Nanobody substitutions against a Paenisporosarcina PH domain-containing protein

The target is a PH domain-containing protein from Paenisporosarcina: MDNNQIPSAVNKDFLTKELGLIQHLNTTIFKKRDFFVLSPSVQNKSNGFDLREVSLNKYNRVAHNGYLLIRYKERFLIAKLANFRKKMMREELKATSTSKTSHWKFIVKETPTLHVVCQTDSDETYPLQEPSSNQLIKFFQ

The starting nanobody, numbered sequentially along its chain: QVQLQESGGGLVQPGGSLRLSCAASGTDDFILFMGWYRQAPGKERELVASITFNGRIIYAESVEGRFTISRDNVKNTLYLQMNSLKPEDTAMYYCRDEITNSWGQGTQVTVSS

Predicted complex (target, then binder):
């Protein structure tokens, strides 16, 4: 795998090398100044991803400028984290836990427009924006 | 599915001022990147100014120092304050969501004595 790394690895390099975000430990949390970027990778056929409650506990809505930046295949989809959390990460929307970790399960959908669907309540959806790489570079400067 | 509606255009004398507004609706969240474009008769549509949700701004050289872009993130409204207007600023002005490539219907600005 020379420069043909898997999409999730290539997209992570973009976050750190081009956007200048700093990965928090080995998590999906990336930071730069007051930016707090939660960046799950979606590479599977079901287009699913999870967000864990413990990751959100590190987010301080007052101190942070927070974003959900989904690495969807070779594409980037973005939403404002505070607004996404408020609508899509309510207690009643949590997945039925089979472990000690509390989380929400989502699916990326492209029709009629790009959005996220909550797996525990298909009526709960959230629109996503798909910026270009150059637009992301400008946004996170 | 963002819907954009411009207002504030009109006829103004050279040296005058106008303030354009663009109301955005049809979103639950925010608009990452918004801009004003203009198209004069017989010319291509060109960027006038753009602004991100966090206030990073880019101006076309032809308007820098005379125009001021701003946004109200609570109202989801984009503004363009246009001062020291010149006849060459005469154009249809369009609001754009730079991410979805959604356009408003435009508002006419005419600078003429």
């Amino acid at each position: 795998m020379d420069n043909n790394q898997i999409p999730s690895a290539v997209n992570k390099d973009f976050l750190t090398k081009e956007l200048g975000l700093i990965q928090h430990l080995n998590t999906t949390i990336f930071k730069k100044r007051d930016f707090f970027v939660l960046s799950p990778s979606v590479q599977n056929k079901s287009n699913g991803f999870d967000l864990r409650e413990v990751s959100l506990n590190k987010y301080n809505r007052v101190a942070h400028n927070g974003y959900l930046l989904i690495r969807y295949k070779e594409r980037f989809l973005i939403a404002k984290l505070a607004n996404f959390r408020k609508k899509m990460m309510r207690e009643e929307l949590k997945a039925t836990s089979t472990s000690k970790t509390s989380h929400w399960k989502f699916i990326v959908k492209e029709t009629p427009t790009l959005h996220v669907v909550c797996q525990t309540d298909s009526d709960e959806t959230y629109p996503l924006q798909e910026p270009s790489s150059n637009q992301l570079i400008k946004f996170f400067q | 599915q963002v819907q954009l509606q411009e207002s504030g255009g009109g006829l103004v004398q050279p040296g005058g001022s106008l303030r354009l507004s663009c109301a955005a609706s049809g979103t639950d969240d925010f608009i990452l990147f918004m801009g004003w474009y203009r198209q004069a008769p017989g010319k291509e549509r060109e960027l006038v100014a753009s602004i991100t949700f966090n206030g990073r701004i880019i101006y076309a050289e032809s308007v820098e120092g005379r125009f001021t872009i701003s946004r109200d993130n609570v109202k989801n409204t984009l503004y363009l304050q246009m001062n020291s207007l010149k006849p060459e600023d005469t154009a249809m002005y369009y609001c754009r969501d730079e991410i979805t490539n959604s356009w408003g219907q435009g508002t006419q600005v005419t600078v003429s004595s």

All structures and binding effects here are computed from modelled interfaces, not measured.

Round 1 puts tryptophan in place of CDR2's Asn54, which hydrogen-bonds to target Asn65 and Tyr67, and phenylalanine in place of CDR3's Ile99, which touches target Pro131. Predicted affinity stays about level, and the start remains the running best. Phe99 spreads over target Ile78, Gln129, Pro131, Gln135 and Phe139, but lost hydrogen bonds at binder positions 54 and 30 may offset this.

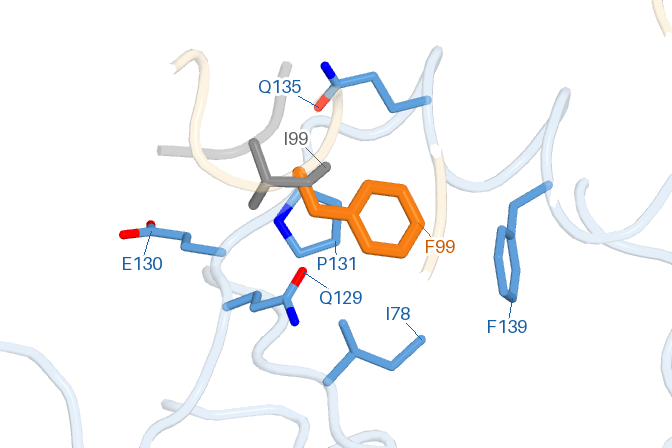
Phenylalanine in place of Ile99 near target Ile78, Pro131 and Phe139, with the old side chain gray, the new orange and the target blue. Only one of the repeated predictions is pictured each time, with dashes for its possible hydrogen bonds; the discussion ignores those that don't recur across predictions.

Round 2 puts aspartate in place of CDR2's Phe53, which rests against target Lys80, and phenylalanine in place of Ile99, beside target Pro131. The binder is predicted to bind far more avidly, and both substitutions carry forward. Asp53 forms a salt bridge with Lys80 and a hydrogen bond to target Tyr67, while Phe99 again covers the patch between strand residue Ile78 and helix residue Phe139. Charge pairing and nonpolar burial may both contribute.

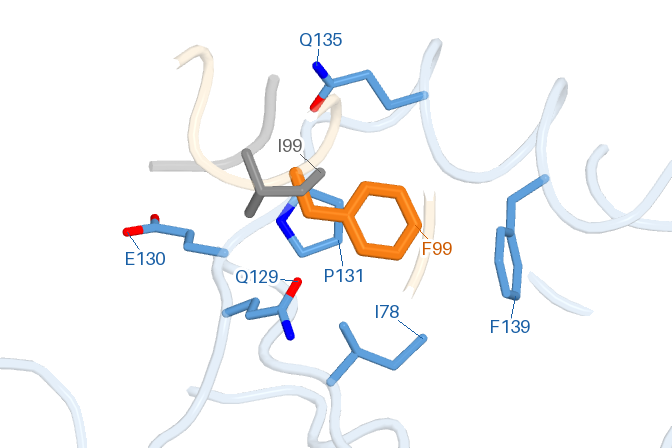
Phenylalanine in place of Ile99 among target Ile78, Gln129, Pro131, Gln135 and Phe139.

Round 3 puts tryptophan in place of Phe33, phenylalanine in place of Asp53, lysine in place of Glu98 and leucine in place of Phe99. CDR1's Phe33 lies on target Lys138 and Phe139, and Glu98's backbone bonds to target Gln135. The variant is predicted to bind far worse. It has no reliable pose, and removing both recent gains is a plausible cause.

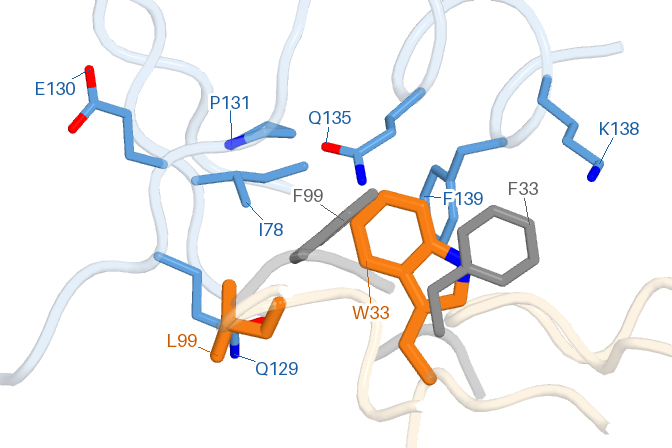
Leucine in place of Phe99 and tryptophan in place of Phe33, overlaid on the earlier pose near target Pro131, Lys138 and Phe139.

Round 4 puts glutamine in place of CDR1's Phe30, which touches target Lys80, and histidine in place of Phe99, on the Ile78 patch. The modelled hold is far looser than the running best's. No clear binding mode emerges; both replacements are more polar and may bury poorly.

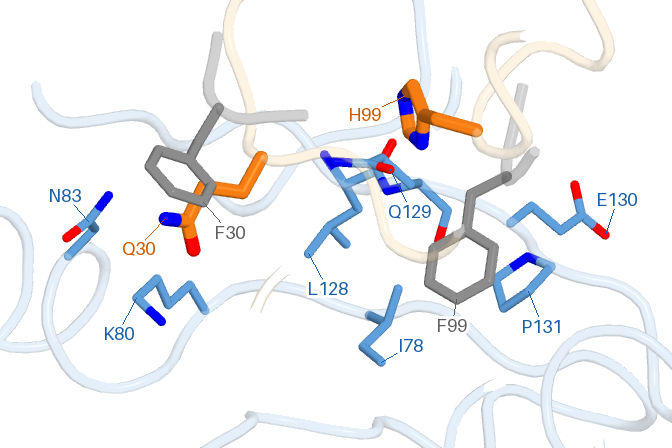
Histidine in place of Phe99 and glutamine in place of Phe30, overlaid on the earlier pose near target Ile78, Lys80 and Gln129.

Round 5 puts methionine in place of Leu32, histidine in place of Phe33, glutamine in place of Asp53 and threonine in place of Arg56. Leu32 nestles against target Ile78, Ala79, Lys80 and Phe139, and Arg56 bonds to the backbone of target Lys138 and Gln141. Predicted affinity falls steeply. The placement is uncertain, and the missing negative charge is one suspect among several.

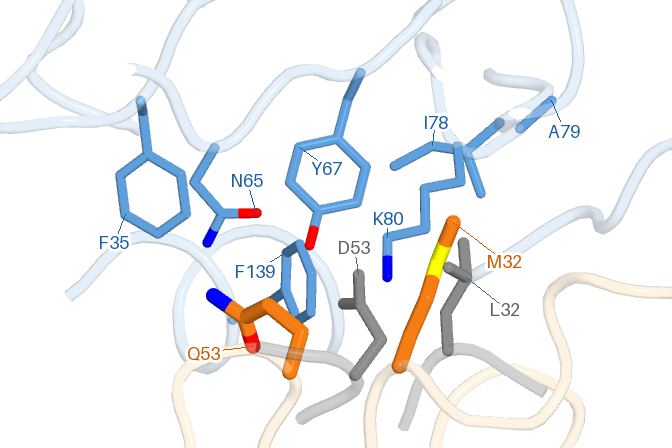
Glutamine in place of Asp53 and methionine in place of Leu32 near target Tyr67, Ile78 and Lys80.

Round 6 puts isoleucine in place of Leu32, tryptophan in place of Phe33, phenylalanine in place of Asp53 and leucine in place of Phe99. Together the old residues span target Tyr67, Ile78, Lys80 and Phe139. The binder is expected to bind far less avidly. It finds no settled pose, suggesting that hydrophobicity alone cannot replace matched shape and charge.

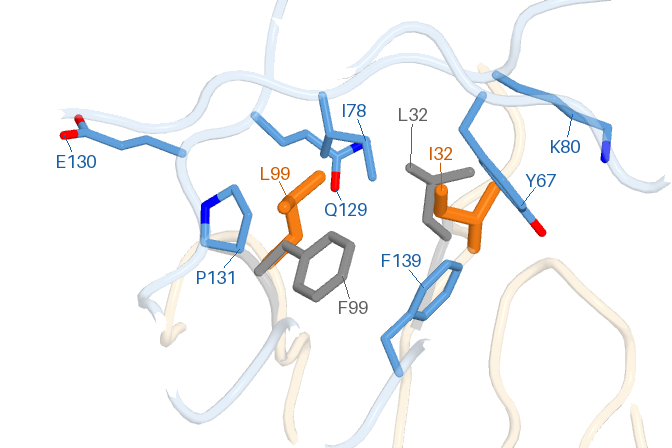
Leucine in place of Phe99 and isoleucine in place of Leu32, overlaid on the earlier pose near target Ile78, Pro131 and Phe139.

Round 7 puts asparagine in place of Asp53, the partner of target Tyr67 and Lys80. The variant binds far worse in the model. Asn53 keeps the Tyr67 hydrogen bond but loses the salt bridge. Since the two side chains are nearly the same shape, the charge is probably what matters.

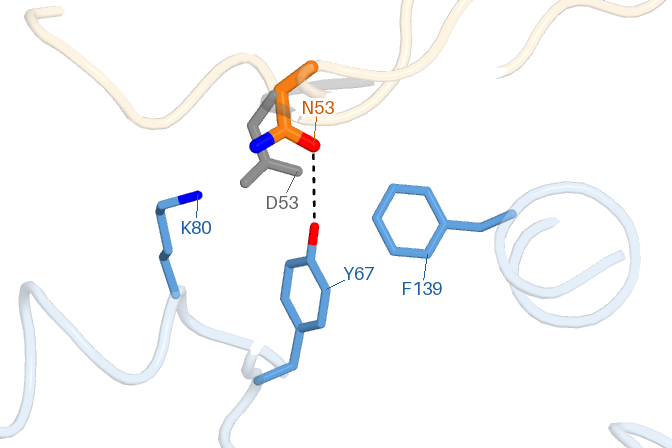
Asparagine in place of Asp53 beside target Tyr67 and Lys80.

Round 8 puts leucine in place of Phe30, phenylalanine in place of Leu32, phenylalanine in place of Arg56 and alanine in place of Asn101. The first two touch target Lys80, Arg56 reaches target Gln141, and CDR3's Asn101 hydrogen-bonds to target Gln135. The predicted grip is far looser. With no dependable pose, crowding at position 32 and lost hydrogen bonds remain guesses.

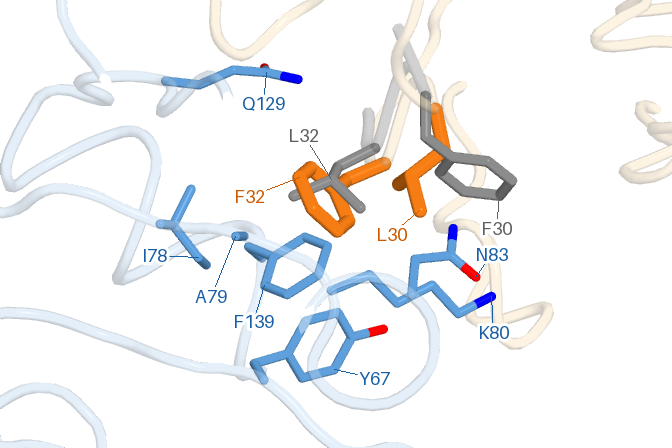
Phenylalanine in place of Leu32 and leucine in place of Phe30 near target Tyr67, Ile78 and Lys80.

Round 9 puts threonine in place of Phe99, which covers target Ile78, Pro131 and Phe139. Computed affinity falls. Thr99 makes a backbone hydrogen bond to target Gln135 but gives up the ring's packing, so filling this patch seems to matter in its own right.

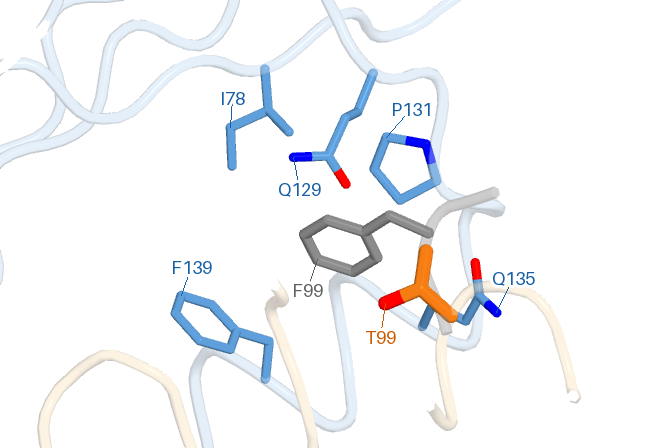
Threonine in place of Phe99 near target Ile78, Pro131, Gln135 and Phe139.

Round 10 puts tryptophan in place of Arg56, which bonds to the target backbone near the like-charged target Arg33, and glutamine in place of Thr100, which grazes target Gln129. The binder is predicted to bind far less avidly. Its position is unresolved; losing arginine's hydrogen bonds may outweigh any relief of repulsion.

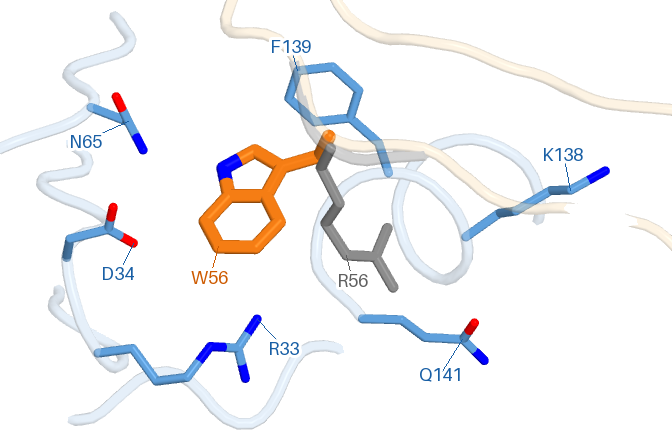
Tryptophan in place of Arg56, overlaid on the earlier pose near target Arg33, Lys138 and Gln141.

Round 11 puts methionine in place of Phe33, asparagine in place of Asp53, glycine in place of Arg56 and tyrosine in place of Arg96. The first three engage target Phe139, Lys80 and Gln141 respectively, while Arg96 only brushes target Gln135. The variant is expected to bind far worse. No pose is convincing, and round 7 suggests Asn53 alone could account for a large drop.

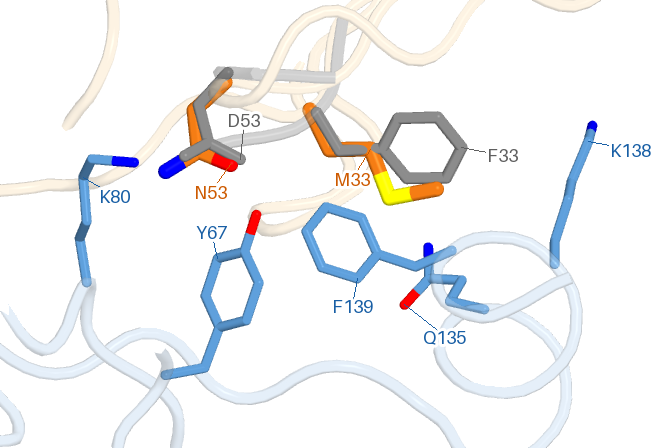
Asparagine in place of Asp53 and methionine in place of Phe33, overlaid on the earlier pose near target Lys80, Lys138 and Phe139.

Round 12 puts aspartate in place of Phe33 and tyrosine in place of Phe99, both neighbours of target Phe139. The modelled hold is far looser. The binder cannot be placed reliably, perhaps because a charge or a hydroxyl is costly against this nonpolar surface.

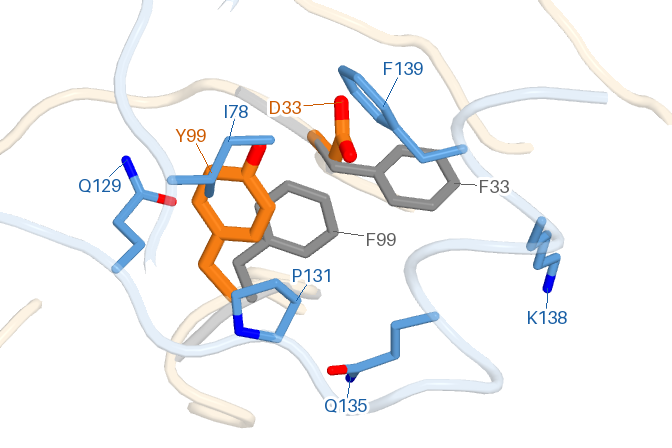
Tyrosine in place of Phe99 and aspartate in place of Phe33, overlaid on the earlier pose near target Pro131, Lys138 and Phe139.

Round 13 puts serine in place of Phe30, next to target Lys80, and tryptophan in place of Phe99, on the Ile78 patch. Predicted affinity falls sharply. The pose is uncertain; tryptophan may be too large here, or serine may leave CDR1 poorly supported.

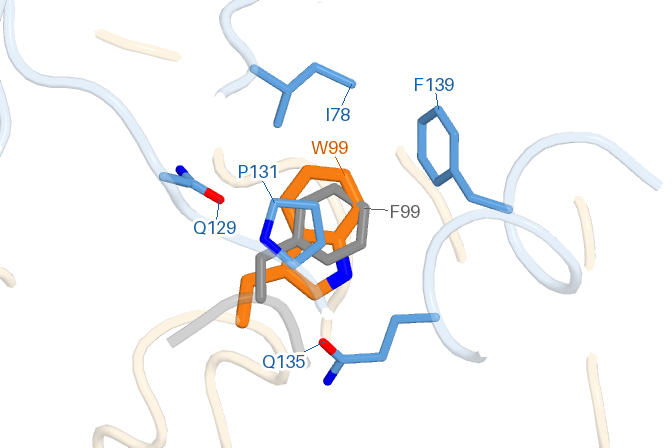
Tryptophan in place of Phe99 near target Ile78, Pro131 and Phe139.

Round 14 puts valine in place of Asp29 and serine in place of each of Asp53, Asn54 and Arg96. These meet target Pro127, Lys80, Asn65 and, faintly, Gln135 respectively. The binder is expected to bind far less avidly. No stable arrangement appears, plausibly in part because serine cannot supply the salt bridge.

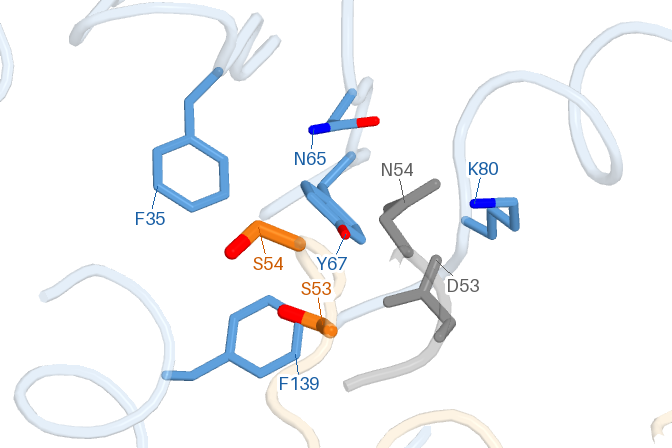
Serine in place of Asp53 and Asn54, overlaid on the earlier pose near target Asn65, Tyr67 and Lys80.

Round 15 puts tryptophan in place of Asn54, which now only rests against target Asn65. The variant is predicted to bind better and becomes the running best. Trp54 lies across target Phe35, Asn65, Phe139 and Gln141 and hydrogen-bonds to the Phe139 backbone. Unlike in round 1, asparagine has no hydrogen bonds to lose and Asp53 already engages Tyr67, which may explain why the larger ring now pays.

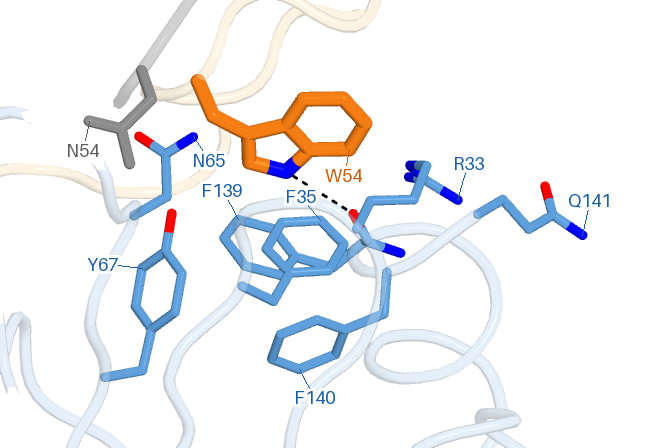
Tryptophan in place of Asn54 among target Phe35, Asn65, Phe139 and Gln141.

Round 16 puts asparagine in place of Asp28, glycine in place of Ile31, tryptophan in place of Phe33 and leucine in place of Glu98. The first two make no lasting contact, Phe33 lies on target Lys138 and Phe139, and Glu98's backbone bonds to target Gln135. The predicted hold is tighter, and all four carry forward. Asn28 meets target Pro127, Gly31 skims target Gln129, Trp33 extends to Gln135, and Leu98 keeps the backbone bond. Broader packing may help, though no substitution is isolated. Trp33's earlier appearances lacked Asp53 and Phe99.

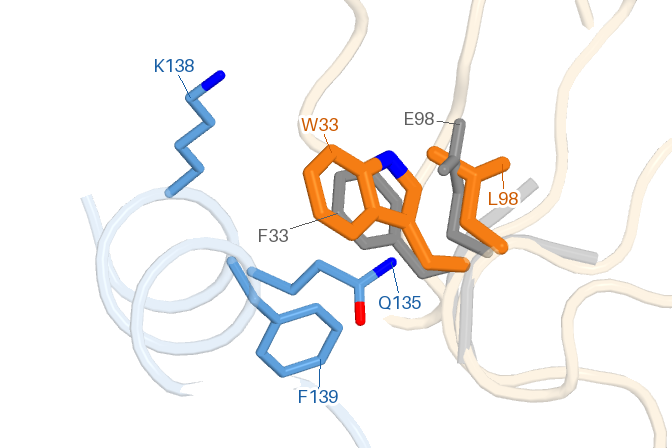
Tryptophan in place of Phe33 and leucine in place of Glu98 beside target Gln135, Lys138 and Phe139.

Round 17 puts glycine in place of Asp29, tyrosine in place of Gly31, isoleucine in place of Leu98 and alanine in place of Phe99. Asp29 hydrogen-bonds to target Asn83 and Tyr126, Gly31 skims Gln129, Leu98 bonds to Gln135, and Phe99 fills its patch. Computed affinity falls a long way. Gly29 and Tyr31 make no steady contact, Ile98 loses the backbone bond, and Ala99 reaches only Gln129. These losses probably add up.

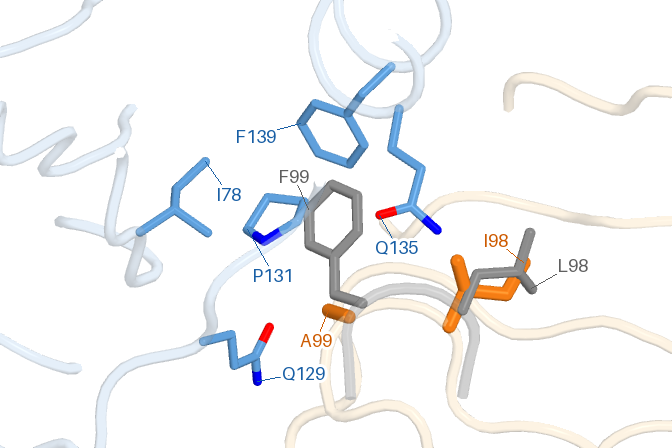
Alanine in place of Phe99 and isoleucine in place of Leu98 near target Ile78, Gln129 and Gln135.

Round 18 puts isoleucine in place of Gly31, near target Gln129, and phenylalanine in place of Asp53, paired with target Lys80. The binder is predicted to bind far less avidly. No trustworthy pose results, consistent with losing the salt bridge, although Ile31 may contribute.

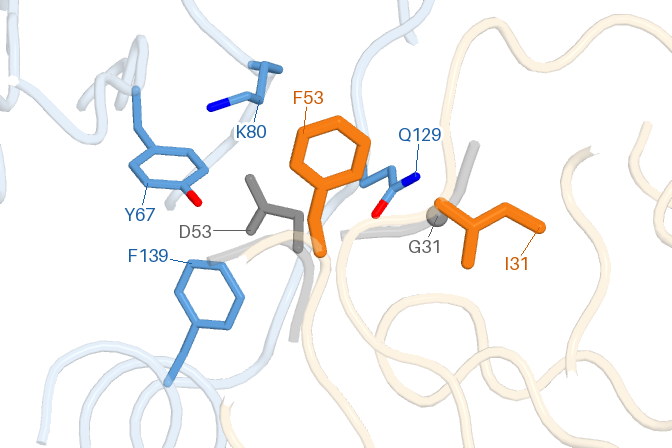
Phenylalanine in place of Asp53 and isoleucine in place of Gly31 near target Tyr67, Lys80 and Gln129.

The round 16 design is the overall best, with a confidently modelled interface and far better predicted binding than the start: QVQLQESGGGLVQPGGSLRLSCAASGTNDFGLWMGWYRQAPGKERELVASITDWGRIIYAESVEGRFTISRDNVKNTLYLQMNSLKPEDTAMYYCRDLFTNSWGQGTQVTVSS

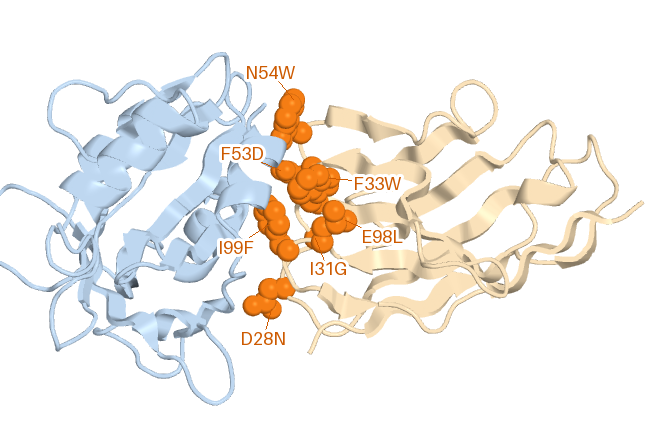
The final complex, with the target pale blue, the binder pale orange and side chains that differ from the start as orange spheres.

Against this target, the predictions favor a negative charge at binder position 53, facing target Lys80 and Tyr67, and phenylalanine at 99, covering target Ile78, Pro131 and Phe139. With those present, they favor tryptophan at 54, against target Phe35 and Phe139. Single substitutions support all three choices. Less directly, they favor nonpolar packing around target Phe139 from binder Leu32 and Trp33, with hydrogen bonds from binder Asp29 to target Asn83 and Tyr126 and from binder Arg56 to target Lys138 and Gln141. They disfavor neutralizing position 53, even with asparagine, and putting a small polar residue at 99. Other rings at 99 and replacements for Phe30 or Arg56 also fare poorly, but only ever appear alongside other substitutions.